# Editing a minibinder against a bacterial nucleotidyl transferase domain protein

The starting design is a 63-residue minibinder that rests two helices against a bacterial polymerase nucleotidyl transferase domain-containing protein. All structures and outcomes here are computed predictions, untested by experiment.

Target: MSIVTNTRNVGGFWETSLQRVLMFLAGNPEAEFYDREVSAKSGISRSAANYALRRLAALGWVSAEKKGRMVFYRASLENPVIRQIKVLDTVIRLKPGIARLAPLAERITLYGSAAEGRDLPDSDIDLLVLSNRPEEARKRASGFPRKCQVLVHEPVAWAGLAKQKPVFFNEVERGIVLWRR

Starting design: MEDKEIIKSVAELLRNNKRIAFGKYKDDEIYTRSFIKDFFEILFGIDLDDDDIDEVLKIIKER

Predicted starting complex, target first:
């Protein structure tokens, strides 16, 4: 099955050994792992993990550091490629929920650390939903995973927050618009 | 989803985050073209030719 076919399906998106290793490291930024740890935690053979790690390091997407007899690999949030990959993964994972919420929304925006690709494993995924039917939108948003923090406002109420909470308002407006009517 | 649709959607995401994707190397044509080729190959299994890379760059630069 081609990787392109799988990329259309959220549940099967990151299926190659190379992709699994990359997403494991990007999902645990700044942590260091050697090849056997990556193999065990990514569910792939040691040879596949070693190949993937060496290739990602050769591309400069992950770092490799020799510590004694072992080589440790790390994805860094200082690397813009890693941040972009994290944003992409988040957007892909959110697509089904966004599609379900879109009929009730004027705009759906990803903001916060996830929108910048700086989220850590325990970080929330922050969403703003502008809706003319806010109670219905909140009820449907409860179907998002627990780590998703979905804030719902009517558009006029949100526009009014520009004066009352300008720092927060501007953070959201710098985010990524995932849906717009 | 056809490859062209994937290429366009990903290019639009990169446009929205181009400072993230290219950083200080944004004006280095060799780096940016190589990055785009590797990015699509590794993440989507799409082997971009030069015309595809040109189209991605065109979309990224639109504002």
């Amino acid at each position: 099955m081609s990787i392109v076919t799988n990329t259309r399906n959220v549940g099967g998106f990151w299926e190659t050994s190379l992709q699994r290793v990359l997403m494991f490291l990007a999902g645990n930024p700044e942590a260091e792992f050697y090849d056997r740890e990556v193999s065990a935690k990514s569910g792939i053979s040691r040879s596949a993990a070693n190949y993937a790690l060496r290739r990602l390091a050769a591309l400069g997407w992950v770092s490799a550091e020799k510590k004694g007899r072992m080589v440790f690999y790390r994805a860094s949030l200082e690397n813009p490629v890693i941040r972009q990959i994290k944003v992409l993964d988040t957007v892909i994972r959110l697509k089904p929920g966004i599609a379900r919420l879109a009929p009730l929304a004027e705009r759906i925006t990803l903001y916060g650390s996830a929108a910048e690709g700086r989220d850590l494993p325990d970080s929330d995924i922050d969403l703003l939903v502008l809706s003319n039917r806010p109670e219905e939108a909140r009820k449907r948003a409860s179907g998002f995973p627990r780590k998703c923090q979905v804030l719902v406002h009517e558009p006029v109420a949100w526009a009014g927050l520009a004066k009352q909470k300008p720092v927060f308002f501007n953070e959201v407006e710098r985010g990524i618009v995932l849906w717009r009517r | 989803m056809e490859d062209k649709e994937i290429i366009k959607s990903v290019a639009e995401l990169l446009r929205n985050n181009k400072r993230i994707a290219f950083g200080k190397y944004k004006d280095d044509e060799i780096y940016t073209r190589s990055f785009i080729k590797d990015f699509f190959e590794i993440l989507f299994g799409i082997d971009l030719d030069d015309d595809d890379i040109d189209e991605v760059l065109k979309i990224i630069k639109e504002r």

The binder's first helix sets L13, L14 and I20 along the target's R83, Q84 and L88. Its second helix lays F35, F39, I42, L43 and F44 over a largely hydrophobic surface that includes the target's F13, W14, L18, W61, V81 and L88, while binder E41 forms a salt bridge with target R55.

Every edit is to the binder. Each mutant is built on and compared with the current lead, initially the starting design.

## Mutant 1

Problem: The edits are M1→A, D38→P and I42→L. M1 has no steady partner, D38 touches target L59, and I42 meets target L18, L59 and W61, with a backbone hydrogen bond to Q19. True or false: predicted binding changes very little.

Solution: False; predicted binding deteriorates, and the edits are dropped. No reliable pose emerges. Proline may disrupt the second helix, but its effect is not isolated.

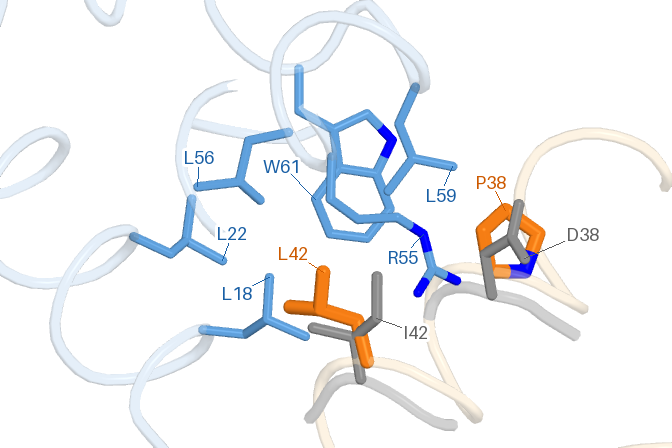
I42→L and D38→P near target L18, R55, L59 and W61, with old side chains gray, new ones orange and target residues blue. These views use one predicted model apiece and draw its polar contacts as dashes; some don't hold up in repeat predictions, and the text doesn't count them.

## Mutant 2

Problem: L14, in the first helix, rests against target Q84. What's the likely effect of L14→M?

Solution: Likely a large gain in binding, and this becomes the current lead. M14 only grazes Q84, while binder L13 gains target V91. Flexible methionine may let the helix settle better, though the contacts hardly explain so large a gain.

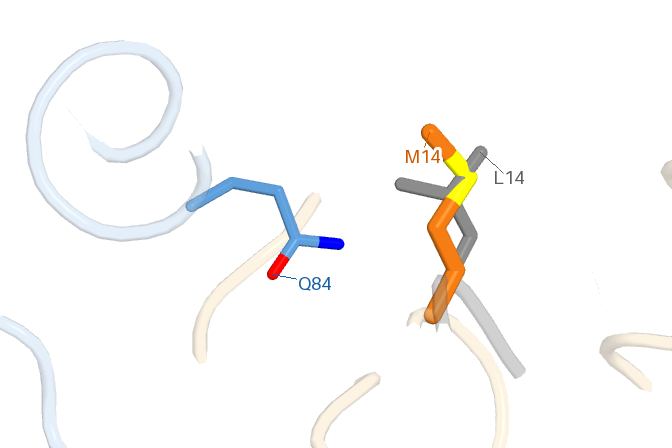
L14→M beside target Q84.

## Mutant 3

Problem: N17 hydrogen-bonds to target Q84 and touches I176. L43 meets target W14, its backbone bonding to Q19, and F44 meets target L88. Should I prioritize N17→L, L43→F and F44→W together?

Solution: No; predicted binding falls sharply, and the binder cannot be placed with confidence. Leucine cannot keep the asparagine's side-chain hydrogen bond, and two larger aromatics may crowd the interface. Any of the three could be responsible.

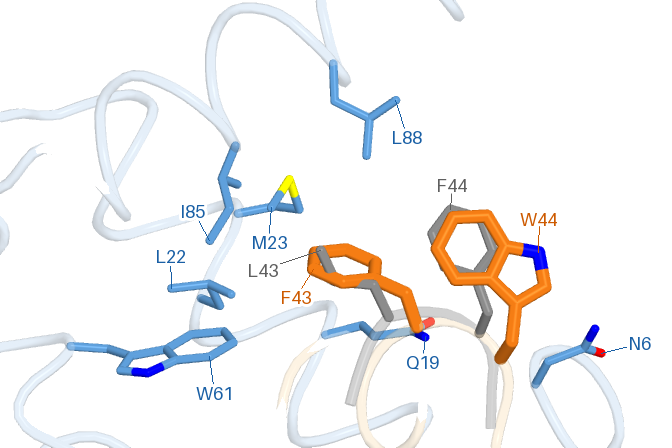
L43→F and F44→W near target Q19, L22, W61, I85 and L88.

## Mutant 4

Problem: L43, on the second helix, lies against target W14 and bonds to Q19 through its backbone. Does L43→A hurt predicted binding?

Solution: Yes, badly, and the pose becomes uncertain. Alanine still has the backbone to offer, so the loss probably comes from removing leucine's hydrophobic bulk beside W14.

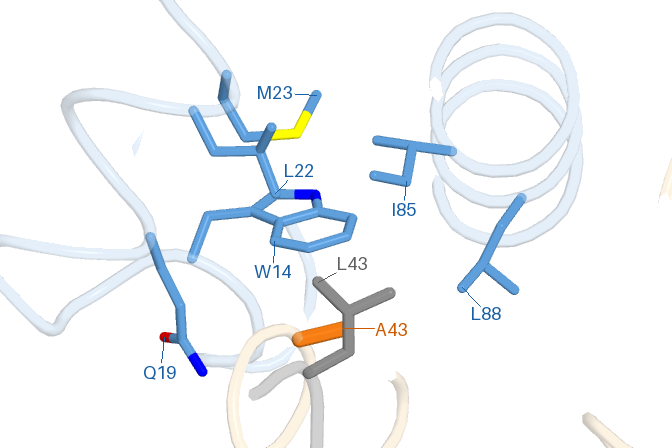
L43→A among target W14, Q19, L22, I85 and L88.

## Mutant 5

Problem: In the current lead, I20 of the first helix touches target R83 and E116. True or false: I20→D changes predicted binding very little.

Solution: False; predicted binding improves, and the edit is kept. D20 has no steady partner, but the binder shifts. Its L13 gains target V87 and I176, and its I30 reaches target P80, while its N17 leaves I176. Binder R19 loses a salt bridge to target E116 but also escapes the like charge of R174. The benefit may come from this repositioning.

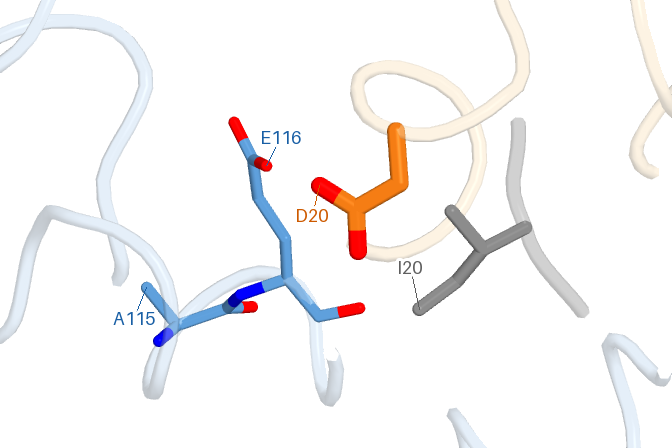
I20→D near target A115 and E116, with the old binder laid onto the new pose.

## Mutant 6

Problem: M14 touches target Q84, D38 touches target L59, and F44 touches target L88. What's the likely effect of M14→A, D38→Y and F44→L?

Solution: Likely a large loss in binding, with no dependable pose. Shrinking two hydrophobic side chains may leave gaps, and tyrosine may be too bulky at 38, but these effects cannot be separated.

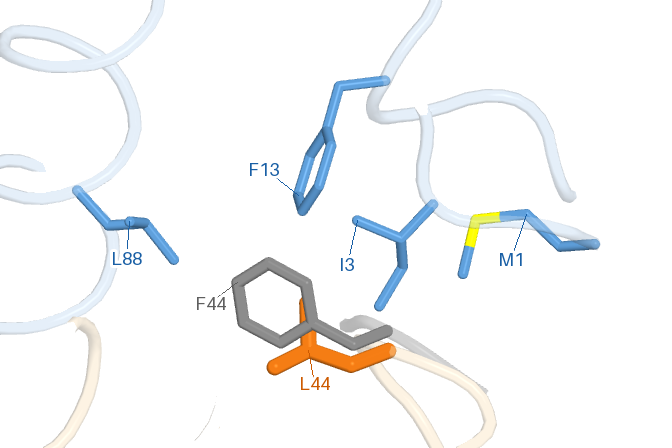
F44→L near target M1, I3, F13 and L88.

## Mutant 7

Problem: L13 nestles among target V87, L88, V91 and I176. F35 covers target W61 and V81, and F44 meets target L88. Should I prioritize L13→A, F35→V and F44→L?

Solution: No; predicted binding drops steeply, and no convincing arrangement is found. All three edits shrink hydrophobic contact residues, which probably weakens the grip of both helices at once.

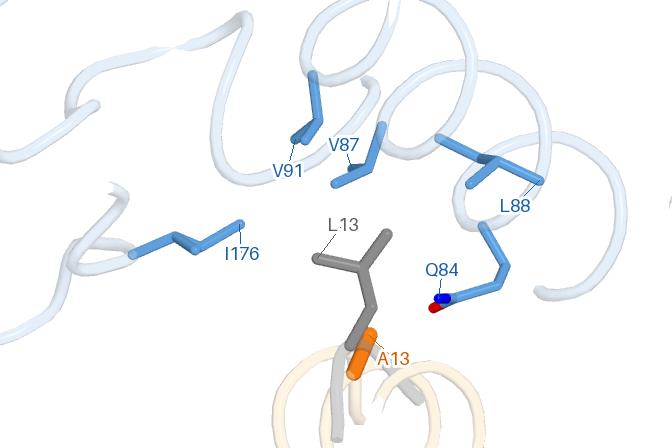
L13→A facing target Q84, V87, L88, V91 and I176.

## Mutant 8

Problem: R19 brushes target R174, and F35 covers target W61 and V81. I42 meets target L18 and W61, its backbone bonding to Q19. Do R19→W, F35→V and I42→D hurt predicted binding?

Solution: Yes, severely, leaving the binder's position unresolved. Burying aspartate's charge against hydrophobic residues is a plausible cause, although the other edits may contribute.

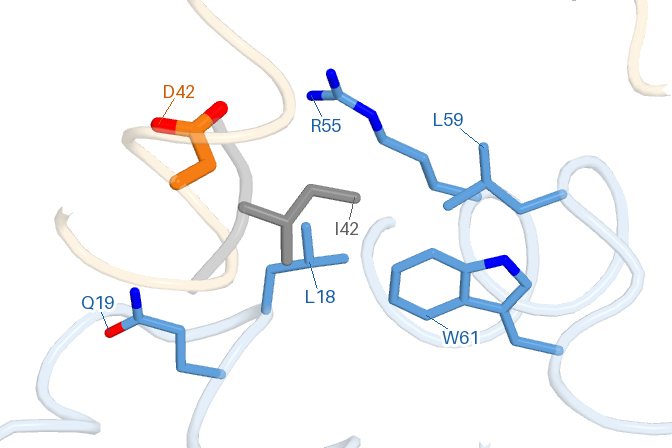
I42→D near target L18, Q19, R55, L59 and W61.

## Mutant 9

Problem: M14 touches target Q84, Y25 sits in a loop without a steady partner, and E41 pairs with target R55. True or false: M14→F, Y25→R and E41→A change predicted binding very little.

Solution: True, so the current lead stays. F14 still touches Q84, R25 and A41 make no lasting contact, and binder I6 gains target I3. The R55 salt bridge appears dispensable, unless another edit offsets its loss.

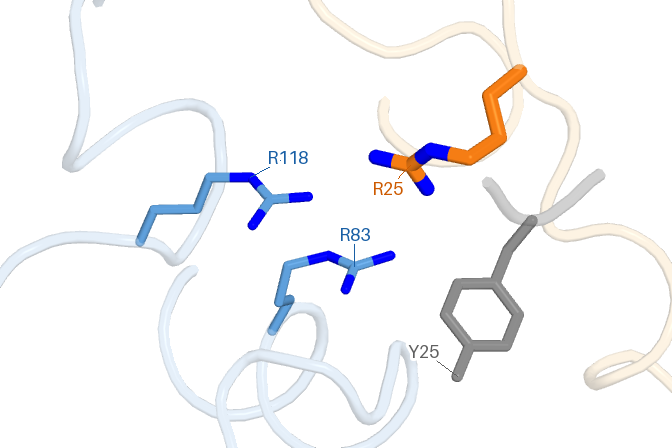
Y25→R near target R83 and R118, with the old binder laid onto the new pose.

## Mutant 10

Problem: L43 contacts target W14 with its side chain and Q19 with its backbone. What's the likely effect of L43→I?

Solution: Likely a loss in binding, so leucine stays. I43 keeps both contacts, which therefore do not explain the result. Isoleucine branches closer to the backbone and may suit the helix or this space less well.

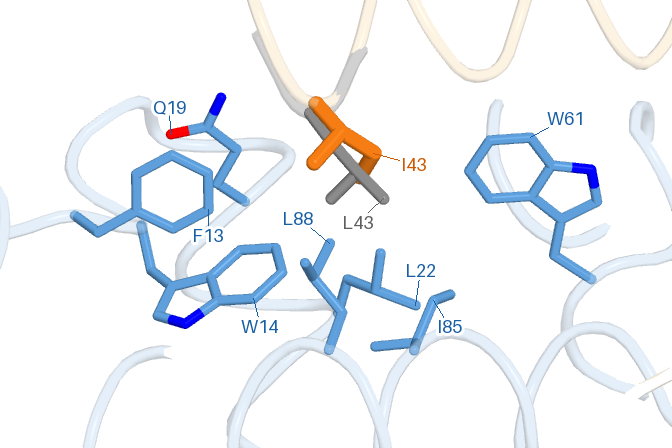
L43→I among target W14, Q19, L22, I85 and L88.

## Mutant 11

Problem: E2, in the opening loop, and A21, in the first helix, have no steady partners, while N16 grazes target I176. Should I prioritize E2→S, N16→H and A21→L?

Solution: Yes; predicted binding rises, and all three carry forward. S2 remains free. H16 lies against target G175 and I176 and hydrogen-bonds to the backbone of R174, while L21 reaches target P80, V81 and Q84.

The pose shifts, adding a backbone hydrogen bond from binder L13 to target Q84 and a salt bridge from binder D20 to target R83. Binder L13, I30 and Y31 lose their respective contacts with target V87, P80 and Q84. The new contacts at 16 and 21 probably help, but neither edit is tested alone.

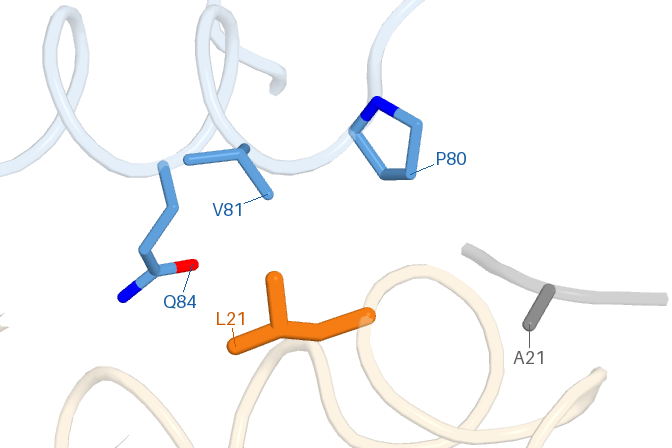
A21→L beside target P80, V81 and Q84, with the old binder laid onto the new pose.

## Mutant 12

Problem: L21 meets target P80, V81 and Q84, F35 covers target W61 and V81, and L43 contacts target W14 and Q19. Do L21→I, F35→Y and L43→M hurt predicted binding?

Solution: Yes, and they are dropped. Y35 and M43 keep the old contacts, M43 adding target L22. As the pose shifts, I21 keeps P80 but trades V81 and Q84 for target R83 and E116. Binder L13 and N17 lose their hydrogen bonds to Q84, which may outweigh the contacts gained.

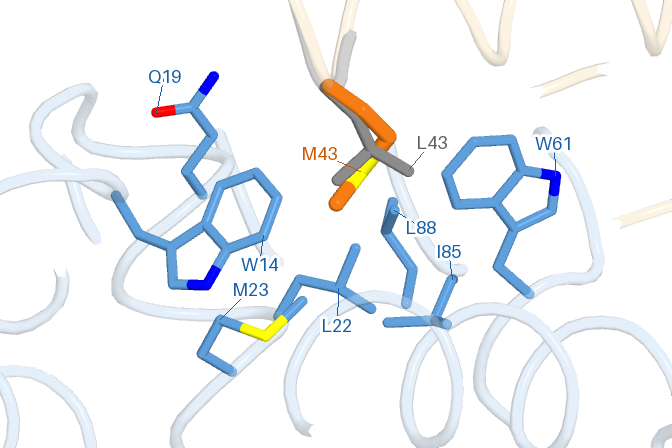
L43→M among target W14, Q19, L22, M23 and I85.

## Mutant 13

Problem: D38, on the second helix, touches target L59. True or false: D38→N changes predicted binding very little.

Solution: True, and the current lead is retained. N38 still touches L59, though binder M1 loses target I3. The two side chains are similar in shape, suggesting that the charge matters little here.

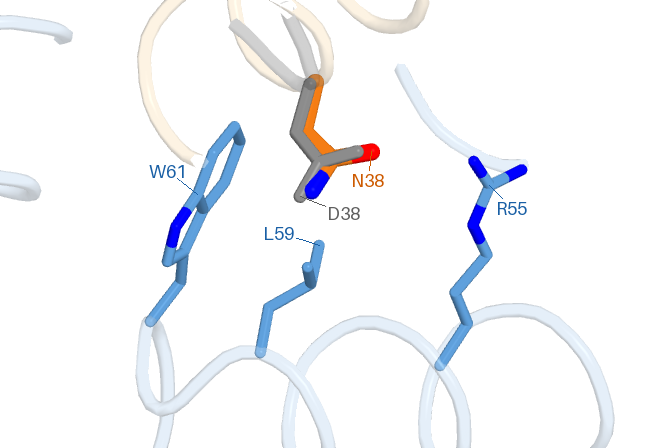
D38→N near target R55, L59 and W61.

## Mutant 14

Problem: H16 engages target R174, G175 and I176, L21 meets target P80, V81 and Q84, and F44 lies against target I3, F13 and L88. What's the likely effect of H16→N, L21→A and F44→P?

Solution: Likely a large loss in binding, with no trustworthy pose. Two edits undo earlier changes, while proline removes an aromatic ring and may distort the second helix. Their separate costs are unknown.

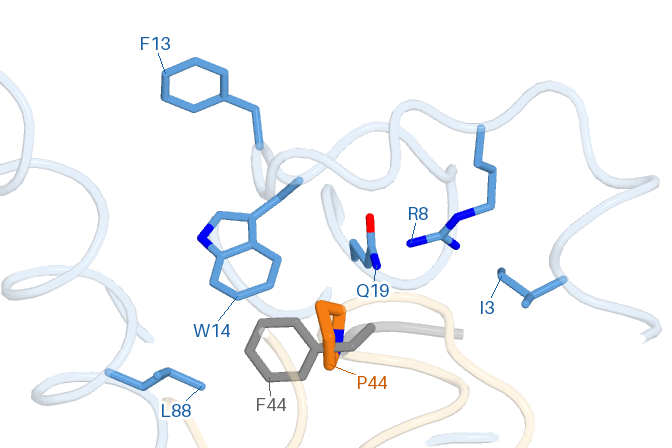
F44→P near target I3, F13, W14 and L88.

## Mutant 15

Problem: L21 sits against target P80, V81 and Q84. Should I prioritize L21→F?

Solution: No; predicted binding falls. F21 only skims P80. Binder M14 moves closer to target Q84, but L13 loses its hydrogen bond there, and binder M1 and F44 leave target I3. The rigid ring probably fits this spot less well than leucine.

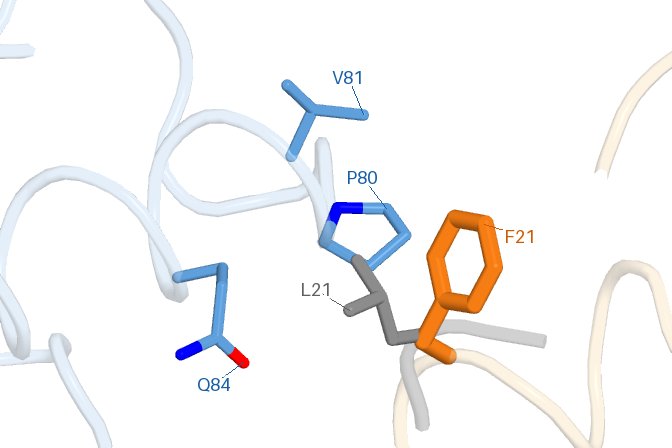
L21→F beside target P80, V81 and Q84.

## Mutant 16

Problem: In the current lead, M14 makes only light contact with target Q84. Does M14→E hurt predicted binding?

Solution: Yes, greatly. E14 also just brushes Q84. Despite some gains elsewhere, binder L13 loses target V91 and its hydrogen bond to Q84. Position 14 may need a nonpolar side chain to support the binder's fold or seat its helix.

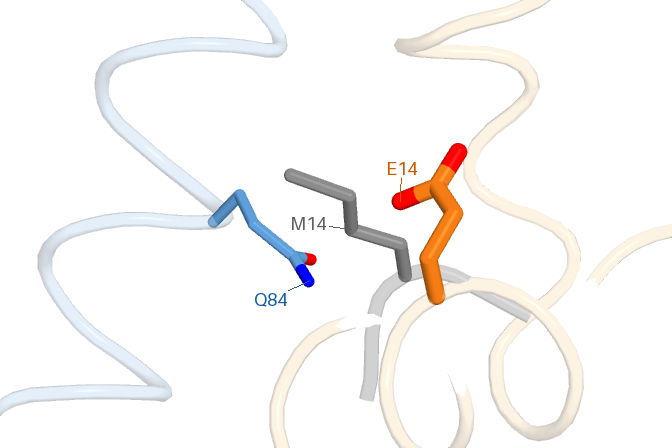
M14→E beside target Q84.

## Mutant 17

Problem: I42 rests against target L18 and W61, with a backbone hydrogen bond to Q19. True or false: I42→H changes predicted binding very little.

Solution: False; predicted binding deteriorates sharply. H42 gives up those partners to touch target L59 and hydrogen-bond to R55, and binder F35 loses target W61. The new polar bond apparently cannot replace the hydrophobic fit.

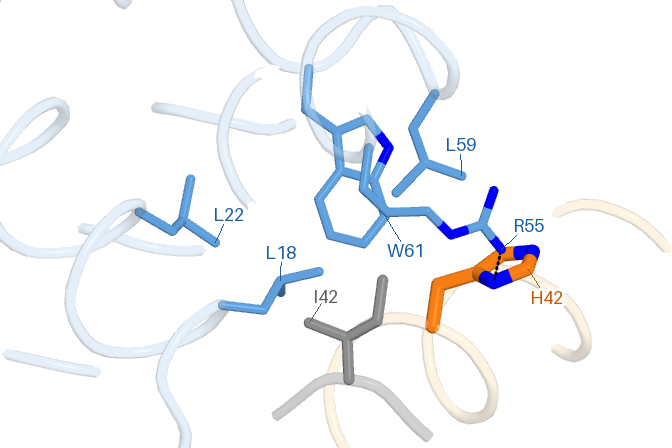
I42→H near target L18, L22, R55, L59 and W61.

## What this target wants

The best design is mutant 11, carrying E2→S, L14→M, N16→H, I20→D and A21→L. Its interface is modelled with confidence, and it is predicted to bind far better than the start.

Final design: MSDKEIIKSVAELMRHNKRDLFGKYKDDEIYTRSFIKDFFEILFGIDLDDDDIDEVLKIIKER

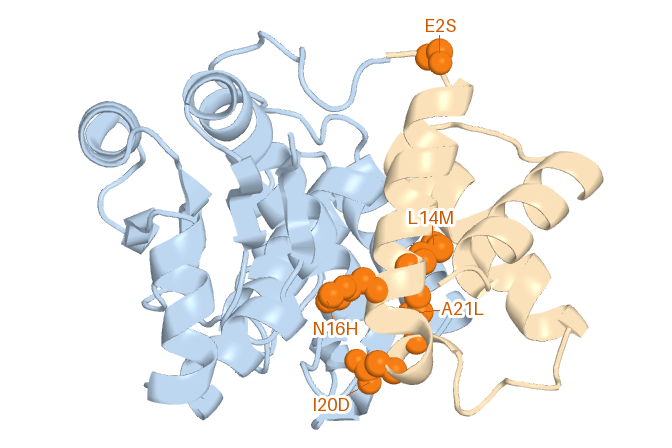
The final complex, with the target pale blue, the binder pale orange and side chains that differ from the start as orange spheres.

On the binder's second helix, the predictions favor closely fitted hydrophobic side chains: isoleucine at 42 against target L18 and W61, and leucine at 43 against target W14. Phenylalanines at 35, 39 and 44 cover the neighboring surface, including target F13, W61, V81 and L88, though none is tested alone.

On the first helix, they favor methionine at 14 and leucine at 21, with binder L13 against target L88, V91 and I176. Polar residues complete this side: binder H16 bonds to the target's R174 backbone, N17 to target Q84, and D20 pairs with target R83. The charges at binder positions 38 and 41 seem less important.

The predictions argue against charge at 14, a polar residue at 42, a smaller or differently branched residue at 43, and phenylalanine at 21. Helix prolines and several hydrophobic residues shrunk at once also fare poorly, although that evidence comes only from combined edits.